A minibinder against an LprI family lysozyme inhibitor

The binder covered a mostly helical surface of its target, a lysozyme inhibitor LprI family protein from an unclassified Gilvimarinus. Along this surface, leucines and alanines lay among glutamines, histidines and charged side chains. Nothing was measured in a laboratory: every structure and outcome here was computed.

Target sequence: MKPLLTLCVLLSATAPCLADCYDNAITQTELNRCACSQADDAQQQLHQVLASLHRLYADDEAFLQALTQAQSQWAASLEADLALKYPLAEKQAVYGSAYPLCLNSYRTELINARIAFLQQWLEGVEEGDVCSGSLMPAPAD

Starting binder, 64 residues: LEELREAISAAGSASPLLSYLAERILQFIDKMENDGDLSAAEQIEFEQYAFIFLDILEDRAERQ

The predicted pose of the binder on its target:
């Protein structure tokens, strides 16, 4: 298991930045691949934020339970929002050859919005905020 | 398969957080074994827990 994961990471570790992918893409197939890679990168970033939250809040059992439930609901919402935008079953026939590009670009937008939302818990809030809830105080300088 | 379950359980015993994550991962593995494919949403969830689990284990190994 771990050797296969390490191999996959090595194959993608020197990948060009996302701007370079699109700059070199000419065909619809190449554009579709770039959008797929973009969505995968966003998912990887989300995983890293979640891992950081689990480390930072490791002793807050109530928060971690709530985070688990929130992420479960978010995953269902993500799939529902994709289906809301692209509801028809015959994707390529209806939406065209750019469908994978469009789908994965939209998926990336939704994932990035979730990342920004969760990053609030990494940044924290000013001490004395009566609405802070589970948010930790921001680190002191 | 059984070796994977044993490895996850053993690694999970290192802390209450890892034990929680291991339990979630094992539940998804049981679901795949019993029901076949996970839904798209379930697949996203499973990948999140697997990544978090492995990331924490890698961090602990580096600190040793």
């Amino acid at each position: 298991m771990k050797p296969l994961l390490t191999l996959c990471v090595l194959l993608s570790a020197t990948a060009p930045c996302l701007a370079d992918c699109y700059d070199n893409a000419i065909t619809q197939t190449e554009l579709n691949r770039c959008a797929c890679s973009q969505a995968d990168d966003a998912q990887q970033q989300l995983h890293q934020v979640l891992a950081s939250l689990h480390r930072l809040y490791a002793d807050d059992e109530a928060f971690l339970q709530a985070l688990t439930q929130a992420q479960s609901q978010w995953a269902a919402s993500l799939e529902a929002d994709l289906a809301l935008k692209y509801p028809l079953a015959e994707k390529q026939a209806v939406y065209g050859s750019a469908y994978p590009l469009c789908l994965n670009s939209y998926r990336t937008e939704l994932i990035n919005a979730r990342i920004a939302f969760l990053q609030q818990w990494l940044e924290g809030v000013e001490e004395g905020d009566v609405c802070s809830g589970s948010l930790m105080p921001a680190p002191a300088d | 398969l059984e070796e994977l379950r044993e490895a996850i359980s053993a690694a999970g015993s290192a802390s209450p957080l890892l034990s929680y994550l291991a339990e979630r991962i094992l539940q998804f593995i049981d679901k795949m074994e019993n029901d076949g494919d996970l839904s798209a949403a379930e697949q996203i969830e499973f990948e999140q827990y697997a990544f978090i689990f492995l990331d924490i284990l890698e961090d602990r190994a580096e600190r040793q």

The binder's third helix ran along the site, reaching the target's A75 and E79 at one end and R55 at the other, while its second helix touched the target's H54 and T68. Each variant carried one substitution and was compared with the template, the best design up to that point.

1. R to V at position 24 replaced a second-helix arginine that only grazed the target's T68. Built from the starting design, the variant was predicted to be much the stronger binder, and it became the template. V24 made no lasting contact with the target, but the binder's L17 now packed against the target's A58, and its Y20 against L64 and Q65. Removing a long, charged side chain probably let the second helix settle closer.

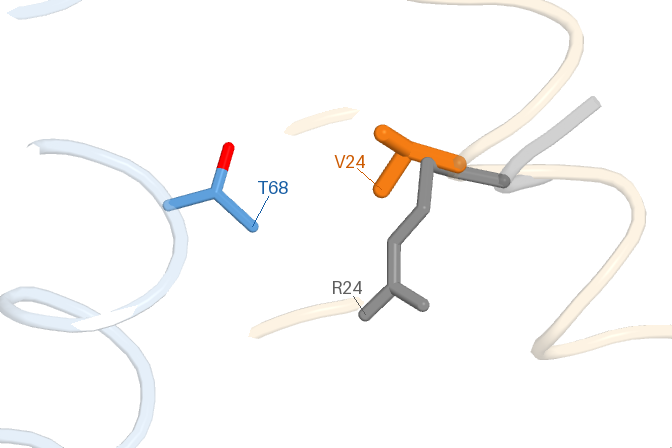
R to V at position 24 near the target's T68, with the old side chain gray, the new one orange and target residues blue. These views use one predicted model apiece and draw its polar contacts as dashes; only those that persist from model to model count as bonds in the text.

2. F to V at position 51 replaced a third-helix ring that rested on the target's H47 and Q48. Bearing this substitution, the binder was expected to bind far less strongly. It could not be placed reliably on the target. Valine was probably too short to cover the surface that the flat ring had covered.

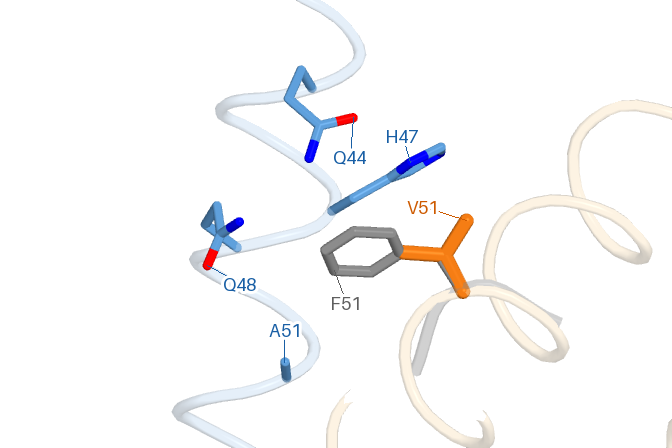
F to V at position 51, superimposed on the template's pose, with the target's Q44, H47, Q48 and A51.

3. Q to N at position 48 shortened a third-helix side chain that packed against the target's H47 and L50 and hydrogen-bonded to Q71. In short, the prediction was much worse. No dependable binding arrangement emerged. Asparagine retains the amide but is a methylene shorter, which suggested that reach mattered here.

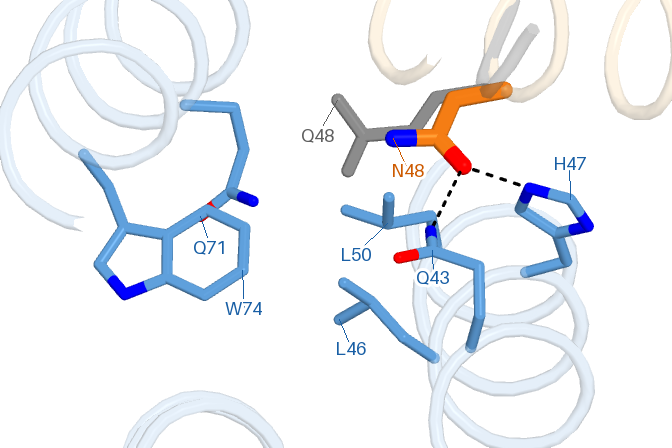
Q to N at position 48, with target residues including H47, L50 and Q71.

4. Y to F at position 20 altered a second-helix residue that lay against the target's L64 and Q65 and hydrogen-bonded to T68 and the backbone of L64. Toward the target, this variant was modelled as the weaker binder. F20 kept the packing but made neither hydrogen bond. Since the two residues differ only by a hydroxyl, those bonds were the likely loss.

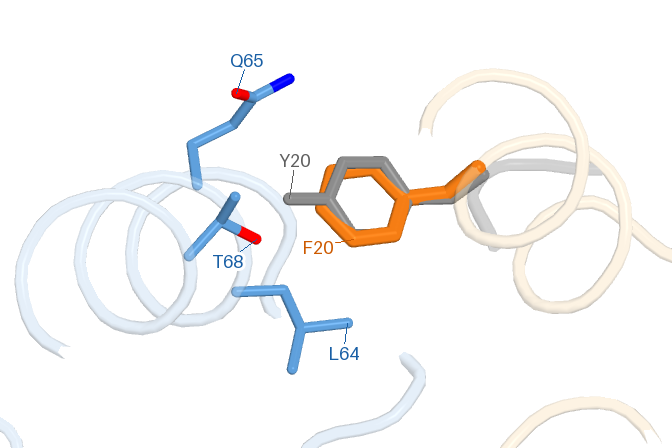
Y to F at position 20, with the target's L64, Q65 and T68.

5. Y to L at position 49 replaced a third-helix tyrosine that both packed against and hydrogen-bonded to the target's T68. With leucine there, the binder was predicted to hold the target much less strongly. L49 scarcely reached T68. The binder's L17 traded the target's A58 for L64, its Y20 lost its hold on L64 and packed on T68, and its D55 gained contact with A51. The tyrosine apparently helped to position the second helix as well as gripping the target.

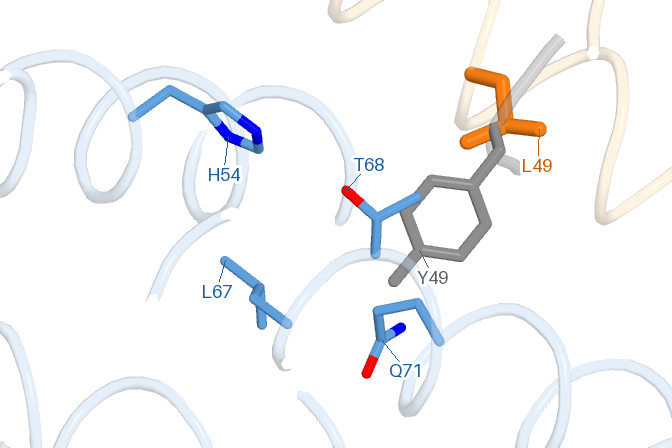
Y to L at position 49, with the target's H54, L67, T68 and Q71.

6. D to F at position 55 replaced a third-helix aspartate that formed a salt bridge with the target's R55. The computed verdict was much worse. The variant had no well-defined position on the target. Lost charge pairing, the bulk of the ring, or both could have been responsible.

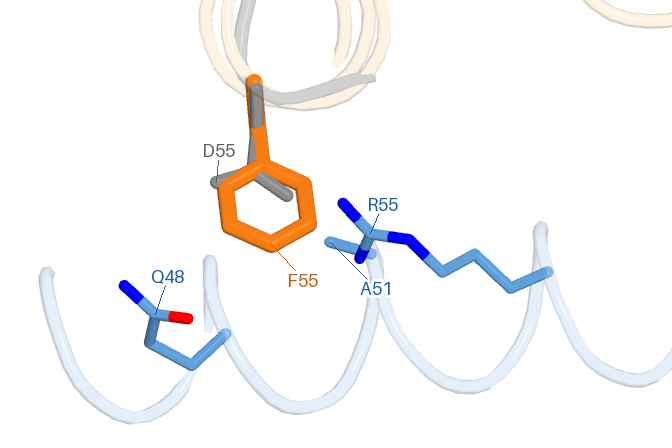
D to F at position 55, superimposed on the template's pose, with the target's Q48, A51 and R55.

7. E to H at position 47 changed a third-helix glutamate that just brushed the target's H47. The resulting variant was predicted to be a far weaker binder than the template. The new histidine packed against the target's L11, outside the original site, suggesting a changed binding arrangement. Losing the negative charge or adding a ring may have unsettled the interface, but the faint original contact did not explain so large an effect.

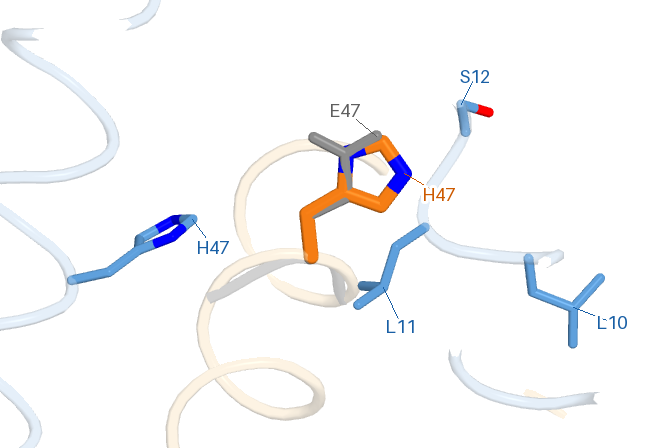
E to H at position 47, with the old binder superimposed on the new pose and the target's L10, L11, S12 and H47.

8. Q to D at position 48 put an acid in place of the glutamine that touched the target's H47 and L50 and bonded to Q71. Carrying it, the binder was expected to bind much less strongly. D48 still packed on H47 and L50, but its hydrogen bonds went to the target's Q43 and H47 instead of Q71. As with asparagine, the side chain was probably too short, and a charge beside leucine may have added a cost.

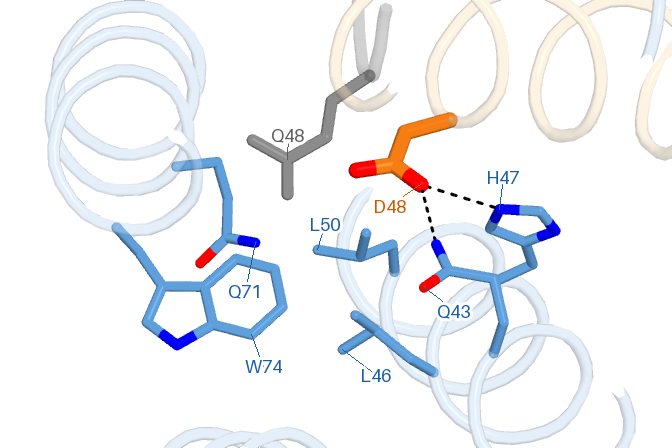
Q to D at position 48, with target residues including Q43, H47, L50 and Q71.

9. L to N at position 17 replaced a second-helix leucine that sat against the target's H54 and A58. Put briefly, the modelled outcome was much worse. No trustworthy complex was obtained. A polar amide was presumably a poor substitute for a hydrocarbon side chain against a histidine ring and an alanine methyl.

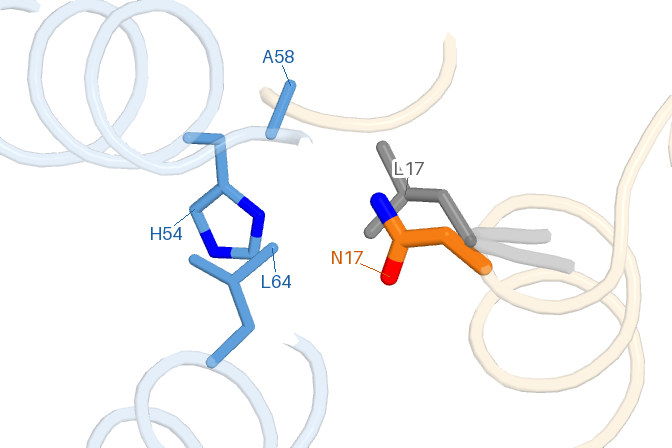
L to N at position 17, with the target's H54, A58 and L64.

10. Q to H at position 48 introduced a ring where glutamine lay on the target's H47 and L50 and reached Q71. This variant was computed to be much the weaker binder. Its placement on the target was uncertain. Histidine can form hydrogen bonds, but like asparagine and aspartate it probably could not reproduce the geometry of glutamine's long, flexible arm.

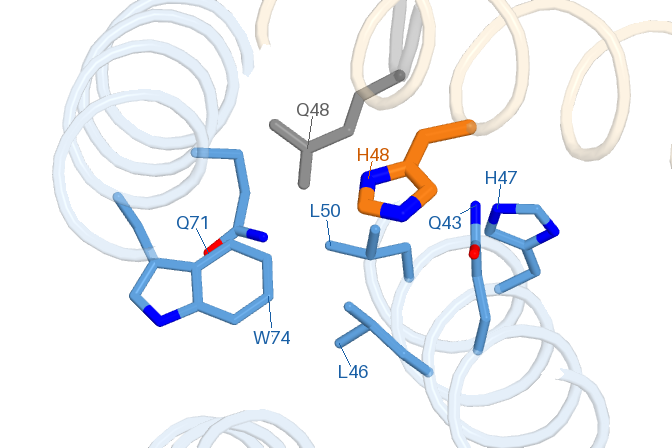
Q to H at position 48, with target residues including H47, L50 and Q71.

11. I to W at position 44 enlarged a third-helix residue that packed against the target's A75 and E79. With this substitution, predicted binding was far less strong. W44 left those partners for the target's Q43, L46, W74, L78 and I111, and the binder's Q48 gained packing on Q71. The broader contact brought no benefit, perhaps because accommodating the indole strained the fit of the helix.

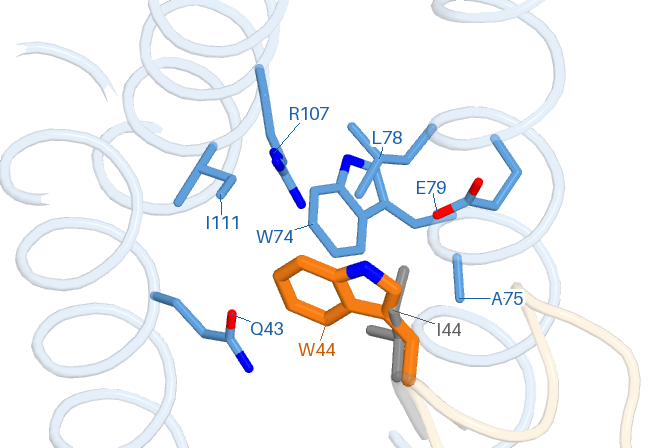
I to W at position 44, with target residues including W74, A75, L78, E79 and I111.

12. E to M at position 45 replaced a third-helix glutamate that touched and hydrogen-bonded to the target's S72. In a word, the prediction was better, and this variant became the template. M45 packed along the target's Q71, S72 and A75, while the binder's L21 and Y49 both gained contact with H54. A flexible, nonpolar side chain seemed to suit this uncharged patch better than a carboxylate, which is costly to remove from water.

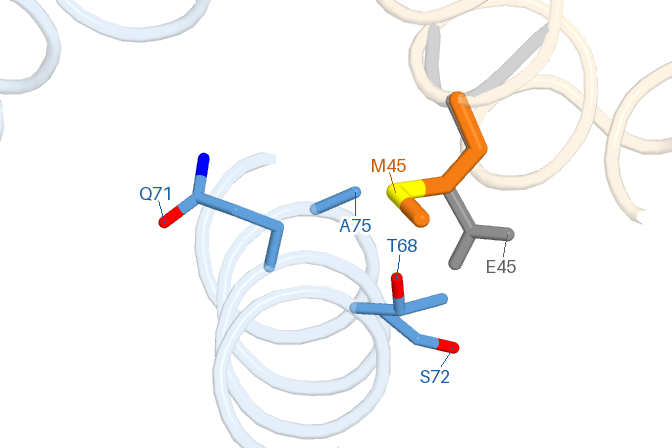
E to M at position 45, with the target's T68, Q71, S72 and A75.

13. L to M at position 21 changed a second-helix leucine that rested on the target's H54. Built from the new template, the variant was predicted to be a much weaker binder. M21 made only glancing contact with H54, and the binder's D55 lost a backbone hydrogen bond with the target's R55. Hydrophobicity alone appeared insufficient, and leucine's branched shape probably supplied the fit.

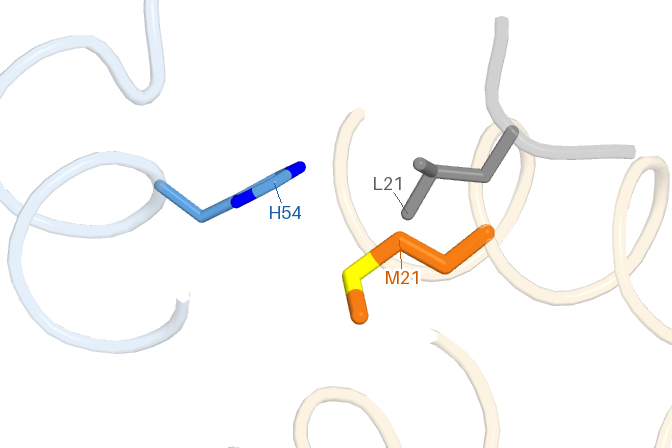
L to M at position 21, with the target's H54.

14. D to E at position 59 lengthened a third-helix acid that formed a salt bridge with the target's R55. So modified, the binder was expected to bind with essentially unchanged strength, and the template was retained. E59 kept the salt bridge and also packed against R55. The flexible arginine could presumably meet a carboxylate at either length.

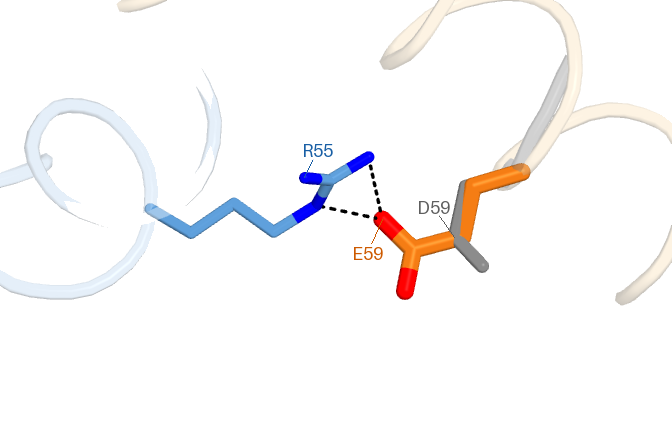
D to E at position 59, with the old binder superimposed on the new pose and the target's R55.

15. I to W at position 56 replaced a third-helix isoleucine that lay against the target's R55. The computed result was, in a word, worse. W56 still packed on R55 and the binder's F51 gained contact with the target's A51, but the binder's L21 lost H54. The larger ring may have nudged the binder away from that histidine.

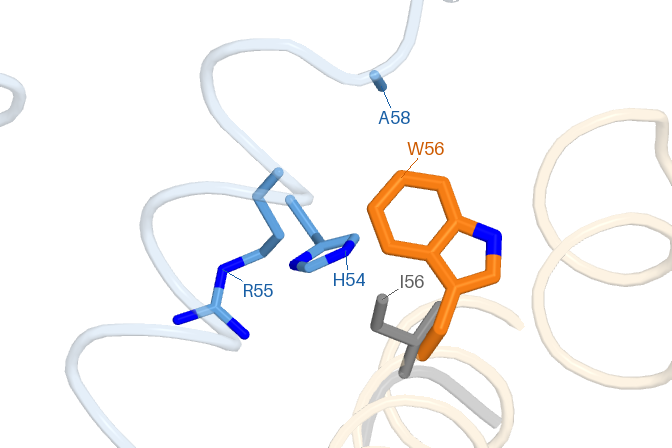
I to W at position 56, with the target's H54, R55 and A58.

16. F to Y at position 51 added a hydroxyl to the ring that covered the target's H47 and Q48. The variant was modelled as neither appreciably stronger nor weaker and was not carried forward. Y51 preserved the packing and hydrogen-bonded to the target's Q44, while the binder's D55 lost its backbone hydrogen bond with R55 and its I56 lost packing there. Taken with the valine result, this suggested that the ring was the important feature.

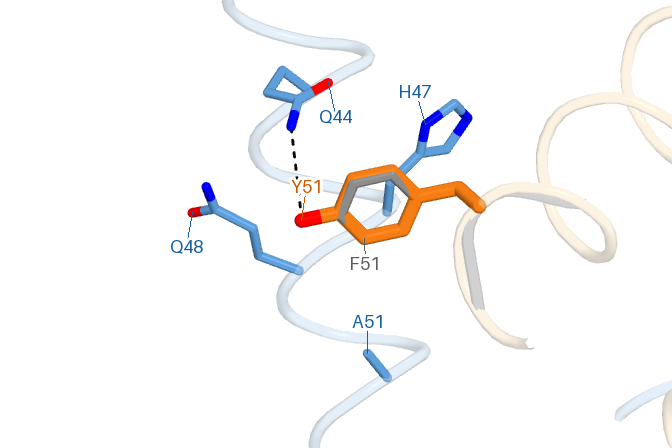
F to Y at position 51, with the target's Q44, H47, Q48 and A51.

17. E to D at position 47 shortened a glutamate that, in this template, hydrogen-bonded to the target's Q43. Bearing aspartate, the binder had about the same predicted affinity, so the template stood. D47 lost that bond and only skimmed the target's H47. The bond thus seemed dispensable, and the contrast with histidine hinted that the negative charge, or the absence of a ring, mattered more.

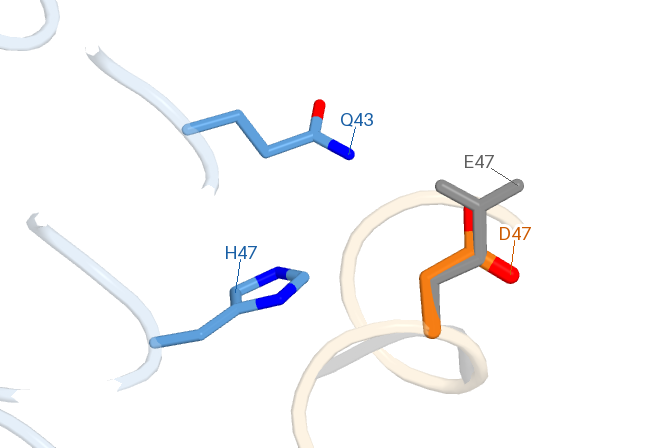
E to D at position 47, with the target's Q43 and H47.

18. A to K at position 40 replaced a third-helix alanine that touched the target's E79. Summed up in a word, the prediction was neutral, and the substitution was not kept. K40 packed against E79 without forming a salt bridge. At this edge of the site, the lysine's charge probably remained in water and contributed little.

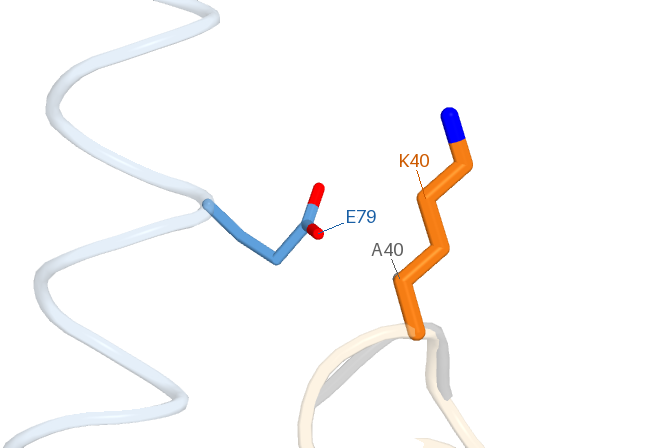
A to K at position 40, with the target's E79.

The best design overall was variant 12, which combined R to V at position 24 with E to M at position 45. It was predicted to bind far more strongly than the starting design, through a confidently modelled interface.

Final binder: LEELREAISAAGSASPLLSYLAEVILQFIDKMENDGDLSAAEQIMFEQYAFIFLDILEDRAERQ

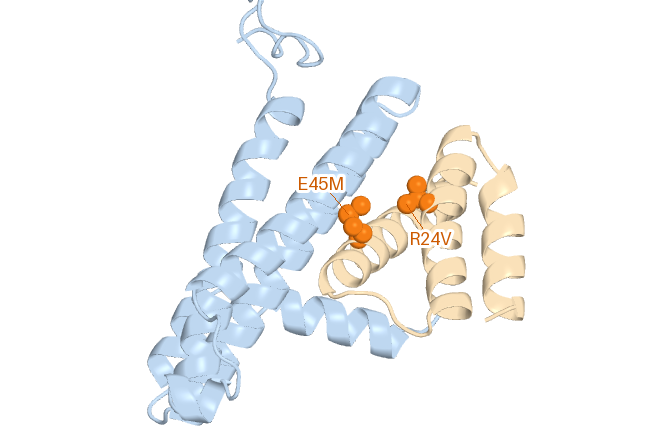
The whole final complex, with the target pale blue, the binder pale orange and the side chains that differ from the start as orange spheres.

On the binder's third helix, the predictions favored glutamine at position 48, reaching past the target's H47 and L50 to Q71, and an aromatic ring at 51 over H47 and Q48. They favored tyrosine at 49 against the target's T68, methionine over glutamate at 45 beside S72 and A75, and aspartate at 55 paired with R55. On the second helix, they favored leucines at 17 and 21 against the target's H54, tyrosine with its hydroxyl at 20 for L64 and T68, and valine over arginine at 24. Either acid served at binder positions 47 and 59, and either alanine or lysine at 40.

The predictions disfavored shortening the binder's side chains at 48, 49 and 51, and replacing isoleucine with tryptophan at 44 or 56. They also went against histidine at 47 or 48, phenylalanine at 20 or 55, asparagine at 17 and methionine at 21. Overall, they favored close nonpolar packing around a few precisely placed polar groups, and did not reward extra bulk or extra contacts for their own sake.